Designing a minibinder against a putative bacterial quinol monooxygenase

Target sequence: MQEVFIVGEMQCAPDKIAEVETILTRLRAATRAEKGCIFYQFFEAENRPGVFATIEHWQNAEAEAAHWGTEHLREATSRLGPLLIGDMRLSRYNRTGGETGCI

Starting binder sequence: MELTDEDGEKIIELLIEILKSKDKKEARKAFKILKKIAKSAGKFSWYTKQPLKAYFRAVDEYLSKN

The predicted pose of the binder on its target:
């Protein structure tokens, strides 16, 4: 089974940053407890207030798919929707070269 | 004809059943049908599209193993 890497981006108005960060903090904690979650973190964009990135690493496609069925993600996306400008963007990647191809 | 997010949830349930199936020959037939339906008629919200994409990929990987 192939590992899954996800890079995402979302944006909110600057006056919503604290509320978004609160939601993301709870989401991150719950997501890290999921089976097959190897890495899950949010980042703020440099010099673009309200723009956040996510970087995710899942053991396989089934683990990443099951994440979408969790209550903590459903709750987080419901609360984030009204706060975000547009939809969250997610891109899925595969590791290149495997273990022997990377430095 | 357009499928709703509720239809998307039902497709997800069927994809999960395929992941549990040991009859991969019948599962491949079902998977082809679900993929065609979702692609041709699906007008899903972003939040429904993401799990659909993820489950379609998971099933594709599962069925690629013999």
């Amino acid at each position: 089974m192939q590992e899954v890497f996800i890079v995402g981006e979302m944006q909110c108005a600057p006056d919503k940053i604290a509320e978004v960060e609160t939601i993301l903090t709870r989401l991150r904690a719950a997501t890290r407890a999921e089976k097959g979650c190897i890495f899950y973190q949010f980042f703020e964009a440099e010099n673009r207030p309200g723009v956040f990135a996510t970087i995710e690493h899942w053991q396989n496609a089934e683990a990443e798919a099951a994440h979408w069925g969790t209550e903590h993600l459903r709750e987080a996306t419901s609360r984030l929707g009204p706060l975000l400008i547009g939809d969250m963007r997610l891109s899925r990647y595969n590791r290149t070269g495997g273990e022997t191809g990377c430095i | 004809m357009e499928l709703t997010d509720e239809d998307g949830e039902k497709i997800i349930e069927l994809l999960i059943e395929i992941l549990k199936s040991k009859d991969k020959k019948e599962a491949r037939k079902a998977f082809k049908i679900l993929k065609k339906i979702a692609k041709s008629a699906g007008k899903f919200s972003w939040y429904t599209k993401q799990p659909l994409k993820a489950y379609f990929r998971a099933v594709d990987e599962y069925l690629s193993k013999n």

Nothing here was measured: the structures and the effects on binding are all computational predictions.

Do the binder substitutions Gly8Ala, Gln50Glu and Lys65Glu reduce how well it holds onto the target? Yes, the predicted hold is reduced. Neither the starting design nor this variant can be placed on the target with confidence, so no contact explains the difference. The start remains the incumbent, the best design so far, on which the next trial builds.

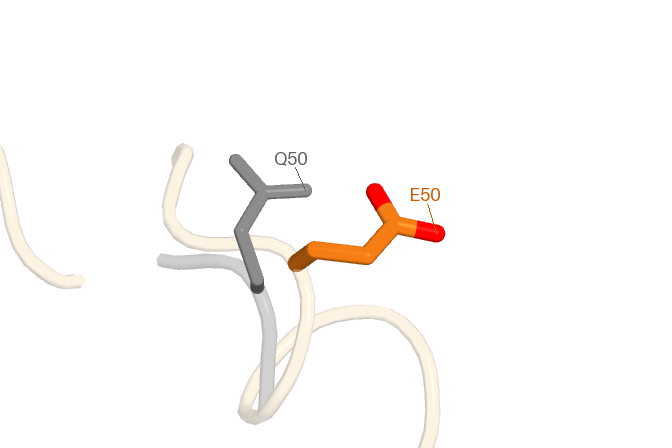
Gln50Glu, with the old binder laid onto the new pose and no target residue near enough to draw; close-ups show old side chains in gray, new ones in orange and target residues in blue. Throughout, dashed lines are the polar contacts of just the one model drawn; the discussion ignores those that don't recur across predictions.

If Ala38Arg, Pro51Arg and Glu61Ser went into the binder, would the complex be more or less stable? Far more stable, by prediction, and all three are carried forward. A credible pose appears, in which Arg51, on the binder's third helix, lies against target Trp68 and hydrogen bonds to its backbone. Binder Ser61 only grazes target Ala61, and Arg38, on the second helix, makes no lasting contact. Proline cannot donate a backbone hydrogen bond, so removing it may also steady the helix, though no substitution is tested alone.

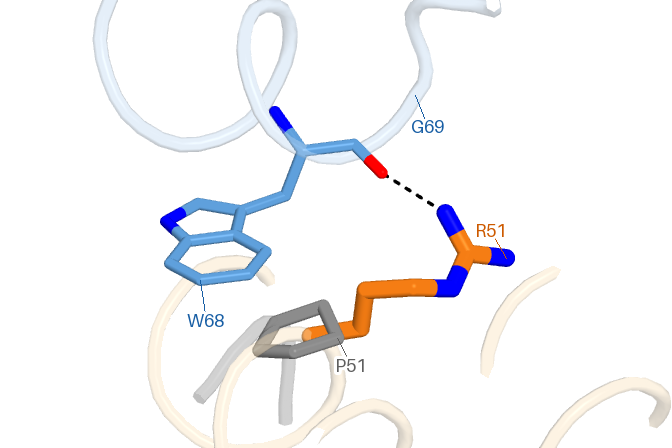
Pro51Arg, with target Trp68 and Gly69.

Is the variant with Gln50Asp, Arg57Asn, Ala58Val and Lys65Phe a stronger binder than the incumbent? No, it is predicted to be far weaker. In the incumbent, binder Gln50 rests on target Trp68, Ala58 on target Ala61 and Lys65 on target Met1, while Arg57 lies along target Arg92 and hydrogen bonds to target Asn94. The variant has no dependable pose. Aspartate, asparagine and valine all suit a helix less well than the residues they replace, which may contribute.

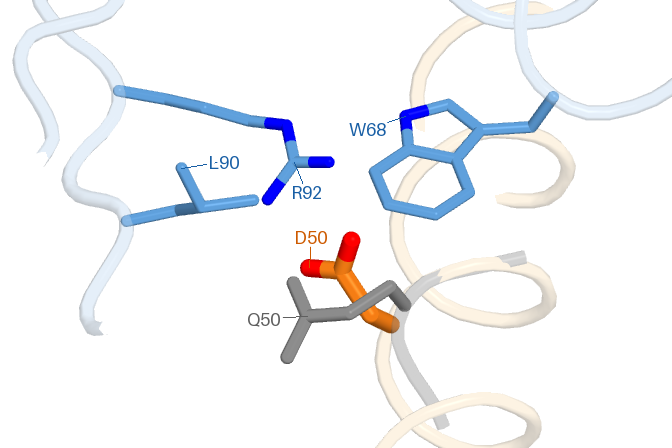
Gln50Asp laid onto the earlier design's pose, with target Trp68, Leu90 and Arg92.

Do Gln50Asn and Lys65His loosen the binder's grip? Yes, the modelled grip is looser. Binder Asn50 still meets target Trp68, but His65 only brushes target Met1, where lysine made fuller contact. Both new side chains have less reach, and either could account for the loss.

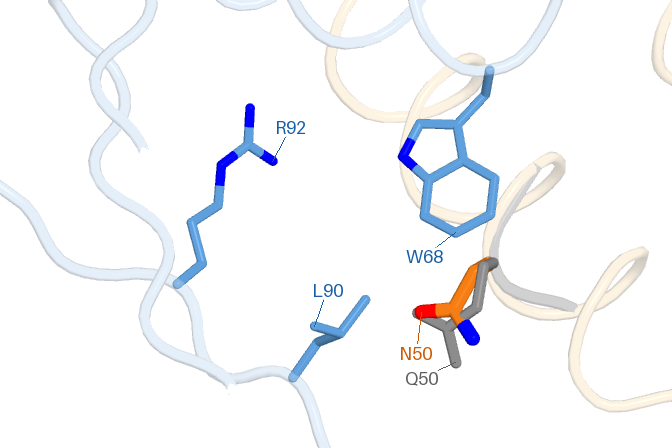
Gln50Asn, with target Trp68, Leu90 and Arg92.

Would Tyr55Asn and Lys65Glu make the complex more or less stable? More stable in the prediction, so both join the incumbent. Binder Tyr55 lay against target Ala65 and hydrogen bonded to its backbone; Asn55 hardly reaches it, and binder Glu65 lets go of target Met1. Elsewhere, binder Tyr47 gains contact with target Leu73 and a hydrogen bond to the backbone of target Trp68, while binder Arg51 loses its bond to that backbone and comes near the like charge of target Arg74. Perhaps the helix settles in a way that favors Tyr47. Notice that substitutions can give up their own contacts and still improve a design.

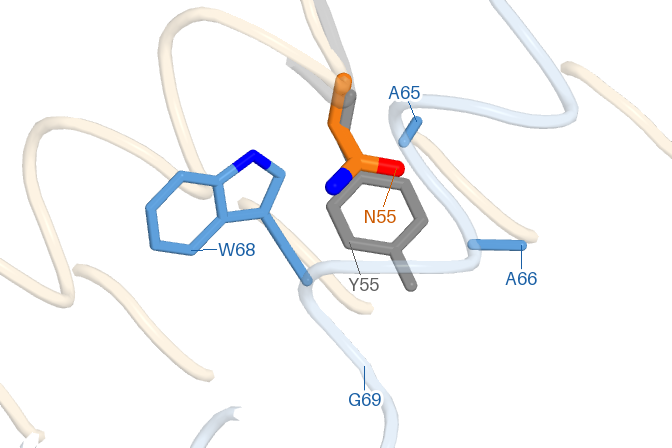
Tyr55Asn, with target Ala65, Ala66, Trp68 and Gly69.

Does the variant with Lys53Arg and Ala54Leu bind more strongly than the incumbent? No, it is expected to bind far more weakly, and it has no reliable placement. Binder Lys53 had no lasting contact, whereas Ala54 nestled against target Ala65 and Trp68. The likelier cause is that leucine is too large for a spot where the two helices approach closely.

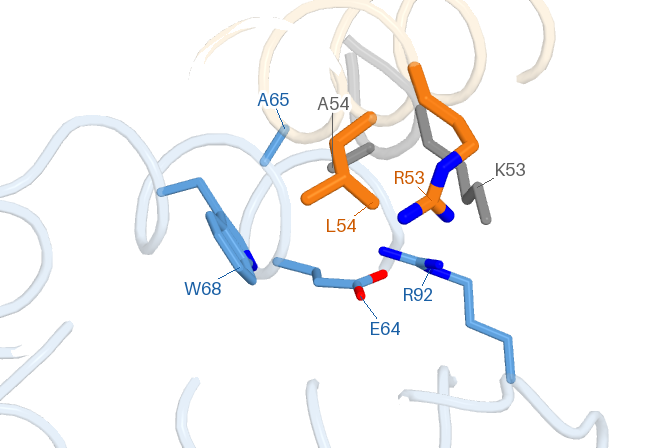
Ala54Leu and Lys53Arg, with target Glu64, Ala65, Trp68 and Arg92.

Do Tyr47Thr and Arg51Ser reduce the hold on the target? Yes, the computed hold is greatly reduced, and the pose becomes uncertain. Binder Tyr47 spread across target Trp68, Leu73, Arg74 and Thr77 while hydrogen bonding to the Trp68 backbone, and binder Arg51 also leaned on Trp68. Threonine and serine are probably too short to cover that surface, even though serine removes the positive charge near target Arg74.

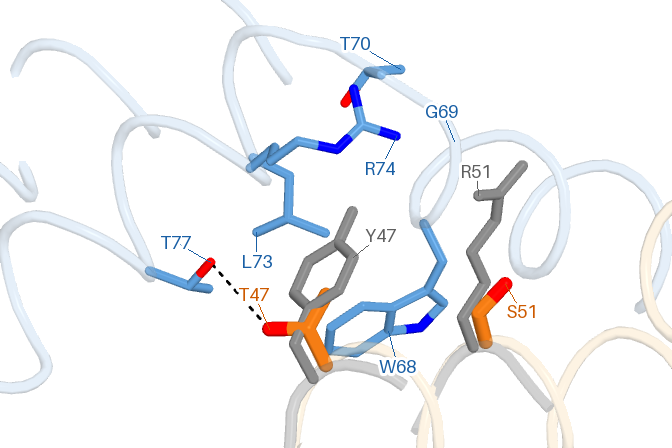
Tyr47Thr and Arg51Ser, with target Trp68, Leu73, Arg74 and Thr77.

With Glu9Leu and Arg57Gly in the binder, is the complex more or less stable? Less stable, as modelled. Glu9, on the binder's first helix, only skimmed target Arg74, and leucine makes no steady contact. Binder Gly57 gives up target Arg92 and merely grazes target Ala61. Two arginines might seem poor neighbors, but their flat ends and long stems can stack, which may outweigh the repulsion. Glycine also tends to loosen a helix.

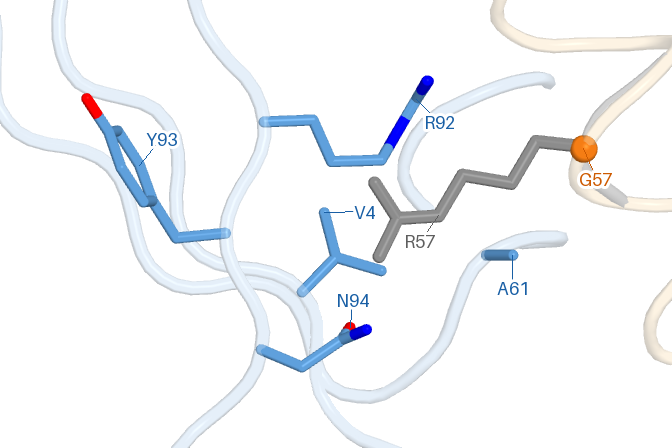
Arg57Gly, with target Ala61, Arg92 and Asn94.

Is the variant with Glu9Asp, Asn55Ile and Arg57Val a stronger binder than the incumbent? No, a weaker one by prediction. Binder Ile55 makes fuller contact with target Ala65, but Asp9 no longer reaches target Arg74, and Val57 trades target Arg92 for a faint touch on target Ala61. As in the previous trial, changes at binder positions 9 and 57 come together, though the contact lost at 57 is the more substantial.

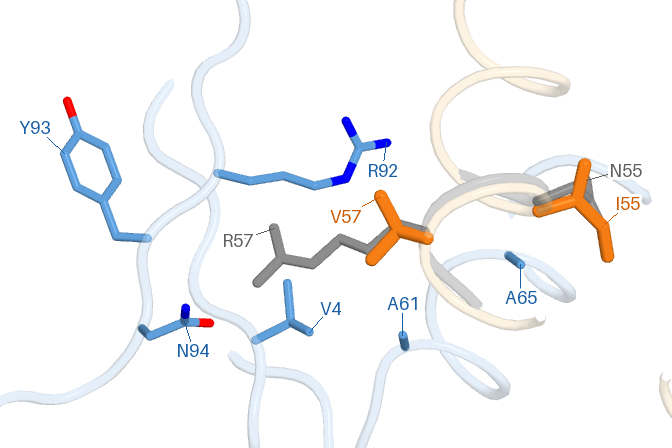
Arg57Val and Asn55Ile, with target Ala61, Ala65 and Arg92.

Do Glu9Leu, Gln50Phe, Ala54Pro and Arg57Lys weaken the binder's hold? Yes, the prediction is a much weaker hold, with no trustworthy pose. Proline is the natural suspect, since it would disrupt the binder's third helix just where Ala54 meets target Ala65 and Trp68. With that confounder, we learn little about phenylalanine beside target Trp68 or lysine beside target Arg92.

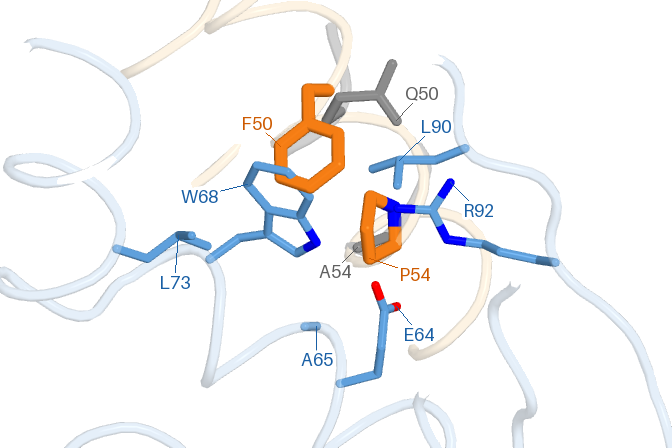
Gln50Phe and Ala54Pro laid onto the earlier design's pose, with target Ala65, Trp68, Leu90 and Arg92.

If Trp46Thr, Tyr47Arg and Ala58Tyr went in, would the complex be more or less stable? Much less stable, according to the prediction. Binder Trp46 covered target Trp68, Thr77, Asp87, Met88 and Leu90 and hydrogen bonded to the Met88 backbone. The binder now sits differently, and none of the new residues keeps a steady contact. Losing the neighboring rings at 46 and 47 plausibly removes its main anchor, while tyrosine at 58 may crowd target Ala61.

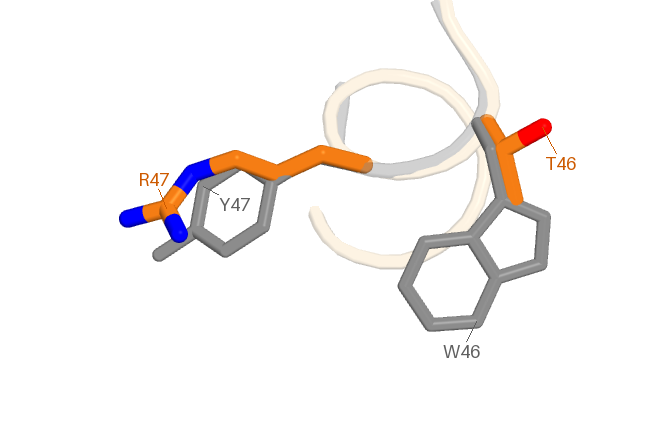
Tyr47Arg and Trp46Thr, with the old binder laid onto the new pose and no target residue near enough to draw.

Does the variant with Gln50Met and Arg57Gln bind more strongly than the incumbent? No, its predicted binding is weaker. Binder Met50 keeps the contact with target Trp68, and Gln57 stays against target Arg92, replacing a like-charge pairing with a hydrogen bond. That looks attractive on paper, and the contacts do not explain the result.

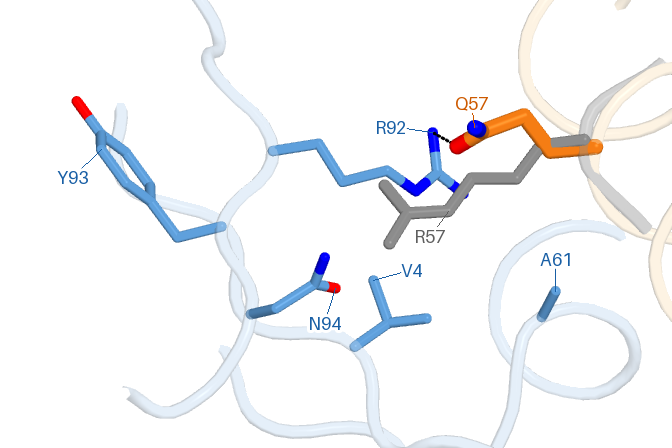
Arg57Gln, with target Ala61, Arg92 and Asn94.

Do Ala54Tyr and Ala58Met reduce how well the binder holds on? Yes, the expected hold falls sharply, and no convincing pose remains. These binder alanines sit a helical turn apart, with Ala54 facing target Ala65 and Trp68, and Ala58 facing target Ala61. Large side chains there would probably prop the helices apart.

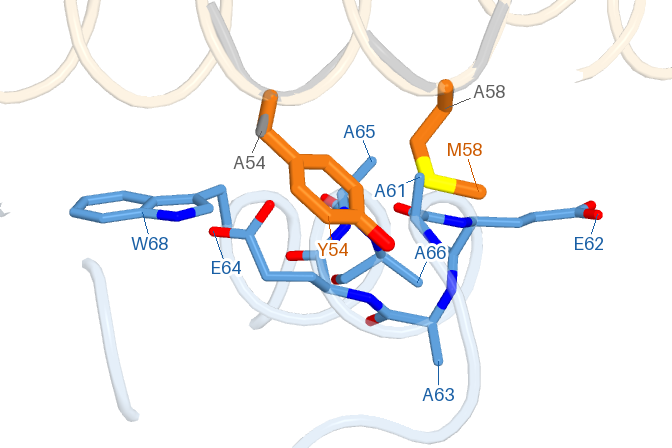
Ala54Tyr and Ala58Met laid onto the earlier design's pose, with target Ala61, Ala65 and Trp68.

Would Ala30Thr, Leu34Ala, Trp46Phe and Gln50Glu leave the complex more or less stable? More stable, as computed, and all four are kept. Binder Phe46 retains target Trp68, Asp87, Met88 and Leu90, but gives up Thr77 and the backbone hydrogen bond; binder Tyr47 also loses target Leu73. Binder Glu50 stays on target Trp68, adds Leu90 and forms a salt bridge with target Arg92. Positions 30 and 34, on the second helix, make no steady contact. The charge pairing is an appealing explanation, but it is not isolated. Gln50Glu also appeared in the first trial, when there was no clear pose for it to support.

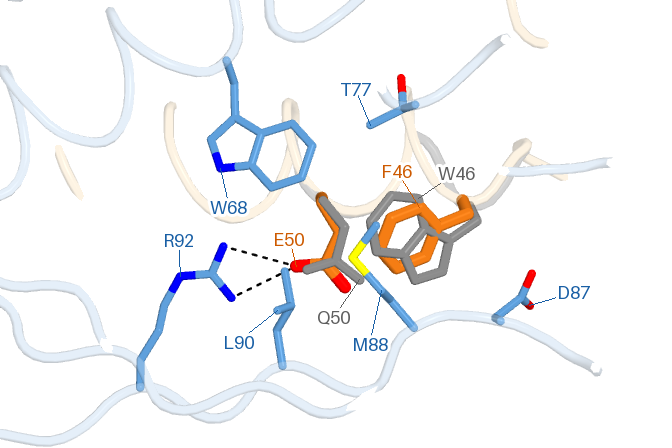
Trp46Phe and Gln50Glu, with target Trp68, Met88, Leu90 and Arg92.

Is the variant with Ser40Arg and Asp60Glu a stronger binder than the incumbent? Yes, it is predicted to be stronger, and it becomes the incumbent. Neither binder position, 40 in a loop or 60 in the third helix, steadily touches the target before or after, so contacts do not explain the gain. Glutamate favors a helix more than aspartate does, which could help indirectly.

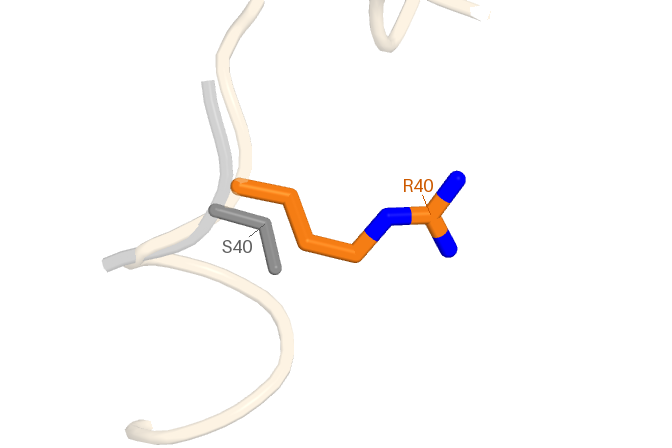
Ser40Arg, with no target residue near enough to draw.

Do Tyr47Gln and Asn55Ile loosen the grip on the target? Yes, the modelled grip is far looser, and the binder can no longer be placed confidently. Binder Asn55 hardly touched target Ala65, while Tyr47 covered target Trp68, Arg74 and Thr77 and bonded to the Trp68 backbone. Glutamine can hydrogen bond but lacks the broad ring. An earlier variant with Ile55 kept its pose, so suspicion falls mainly on losing the tyrosine.

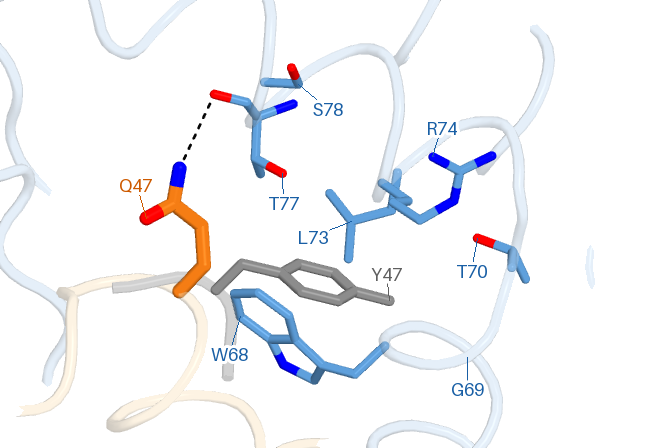
Tyr47Gln, with target Trp68, Arg74 and Thr77.

With Leu19His, Ala54Leu and Arg57Tyr, is the complex more or less stable? Far less stable in the prediction, and the binder adopts another pose. Binder His19, whose predecessor skimmed target Glu62, now meets target Ser78, Gly81 and Pro82, bonding to the Ser78 backbone. Binder Leu54 lies on target Trp68, Met88 and Leu90. Binder Tyr57 leaves target Arg92 for Trp68, Leu73, Arg74 and Thr77, with hydrogen bonds to the Trp68 and Arg74 backbones. These are the sites that binder Phe46 and Tyr47 held, so the new contacts probably come at the cost of a better arrangement.

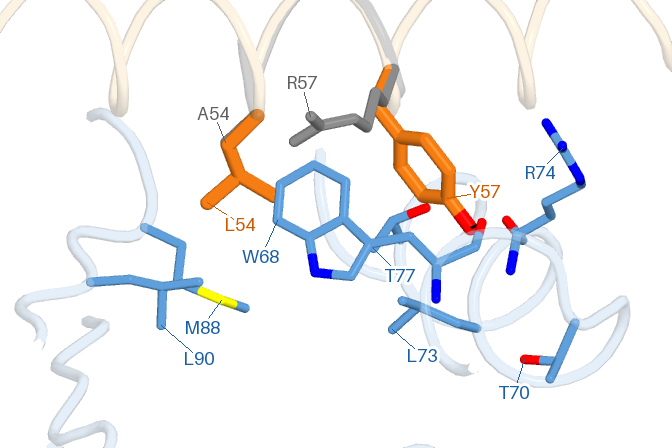
Arg57Tyr and Ala54Leu, with the old binder laid onto the new pose and target Trp68, Arg74, Met88 and Leu90.

Does the variant with Leu19Tyr, Phe46Ile, Arg51Ile and Arg57Glu bind more strongly than the incumbent? No, it is computed to bind far more weakly, with no dependable pose. Binder Glu57 could in principle pair with target Arg92. But binder Phe46 and Arg51 both lay against target Trp68, and branched isoleucine may replace neither a flat ring nor a long, flexible chain. The blame cannot be divided.

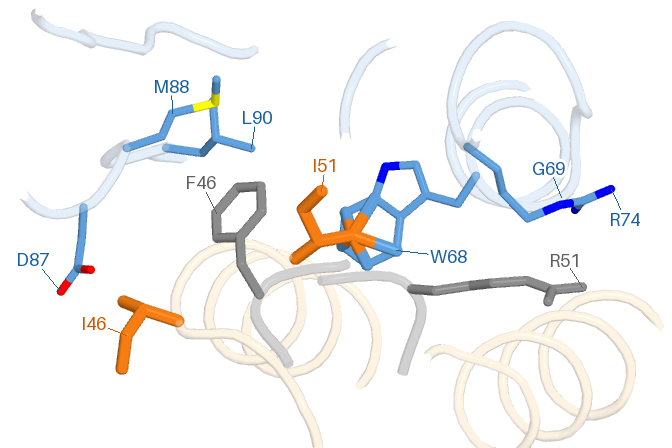
Phe46Ile and Arg51Ile, with target Trp68, Arg74, Met88 and Leu90.

Do Leu19Val, Glu50Arg, Arg51Glu and Ala54Gly reduce the binder's hold? Yes, the predicted hold is greatly reduced, and the placement is uncertain. Binder Leu19 was marginal to the interface, but Glu50, Arg51 and Ala54 all touched target Trp68. Arginine at 50 would bring positive charge toward target Arg92, and glycine at 54 removes the methyl group that met target Ala65 and Trp68. Either could contribute, as could the charge reversal at 51.

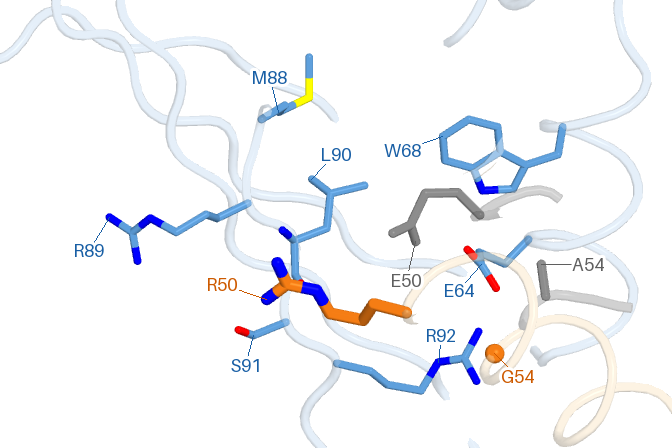
Glu50Arg and Ala54Gly laid onto the earlier design's pose, with target Trp68, Leu90 and Arg92.

The best design overall is the incumbent completed by Ser40Arg and Asp60Glu. It has a confidently modelled interface and is predicted to bind far better than the start.

Final binder sequence: MELTDEDGEKIIELLIEILKSKDKKEARKTFKIAKKIRKRAGKFSFYTKERLKANFRAVESYLSEN

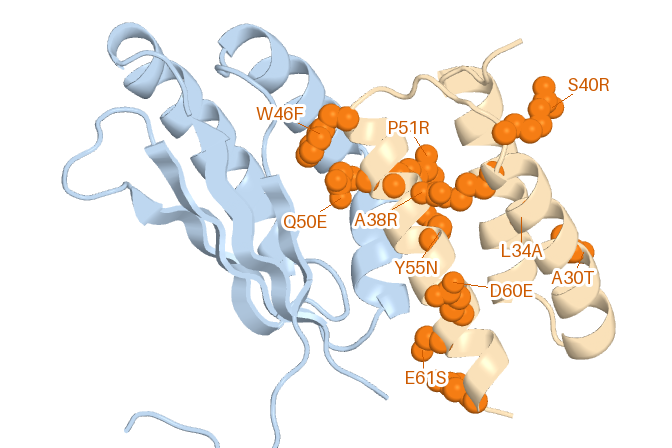
The whole final complex, with the target in pale blue, the binder in pale orange and side chains that differ from the start as orange spheres.

What does this target want from a binder? The predictions favor one helix gathered around target Trp68, although substitutions always came in groups, so each preference is an inference. Binder position 46 suits an aromatic ring, phenylalanine or tryptophan, against target Trp68, Met88 and Leu90. Position 47 suits tyrosine, which covers target Trp68, Arg74 and Thr77 and bonds to the Trp68 backbone. Position 50 does well with glutamate against target Trp68 and Leu90, though its salt bridge to target Arg92 does not persist in the final model. Arginine is favored at binder positions 51 and 57, along target Trp68 and Arg92 respectively, despite the like charge at 57. Alanine is favored at binder positions 54 and 58, close against target Ala65 and Ala61.

The predictions argue against removing the rings at 46 and 47, replacing either arginine, adding bulk at 54 or 58, and putting proline or glycine into this helix. They also caution against judging a substitution by its new contacts alone, without asking whether the whole binder keeps its place.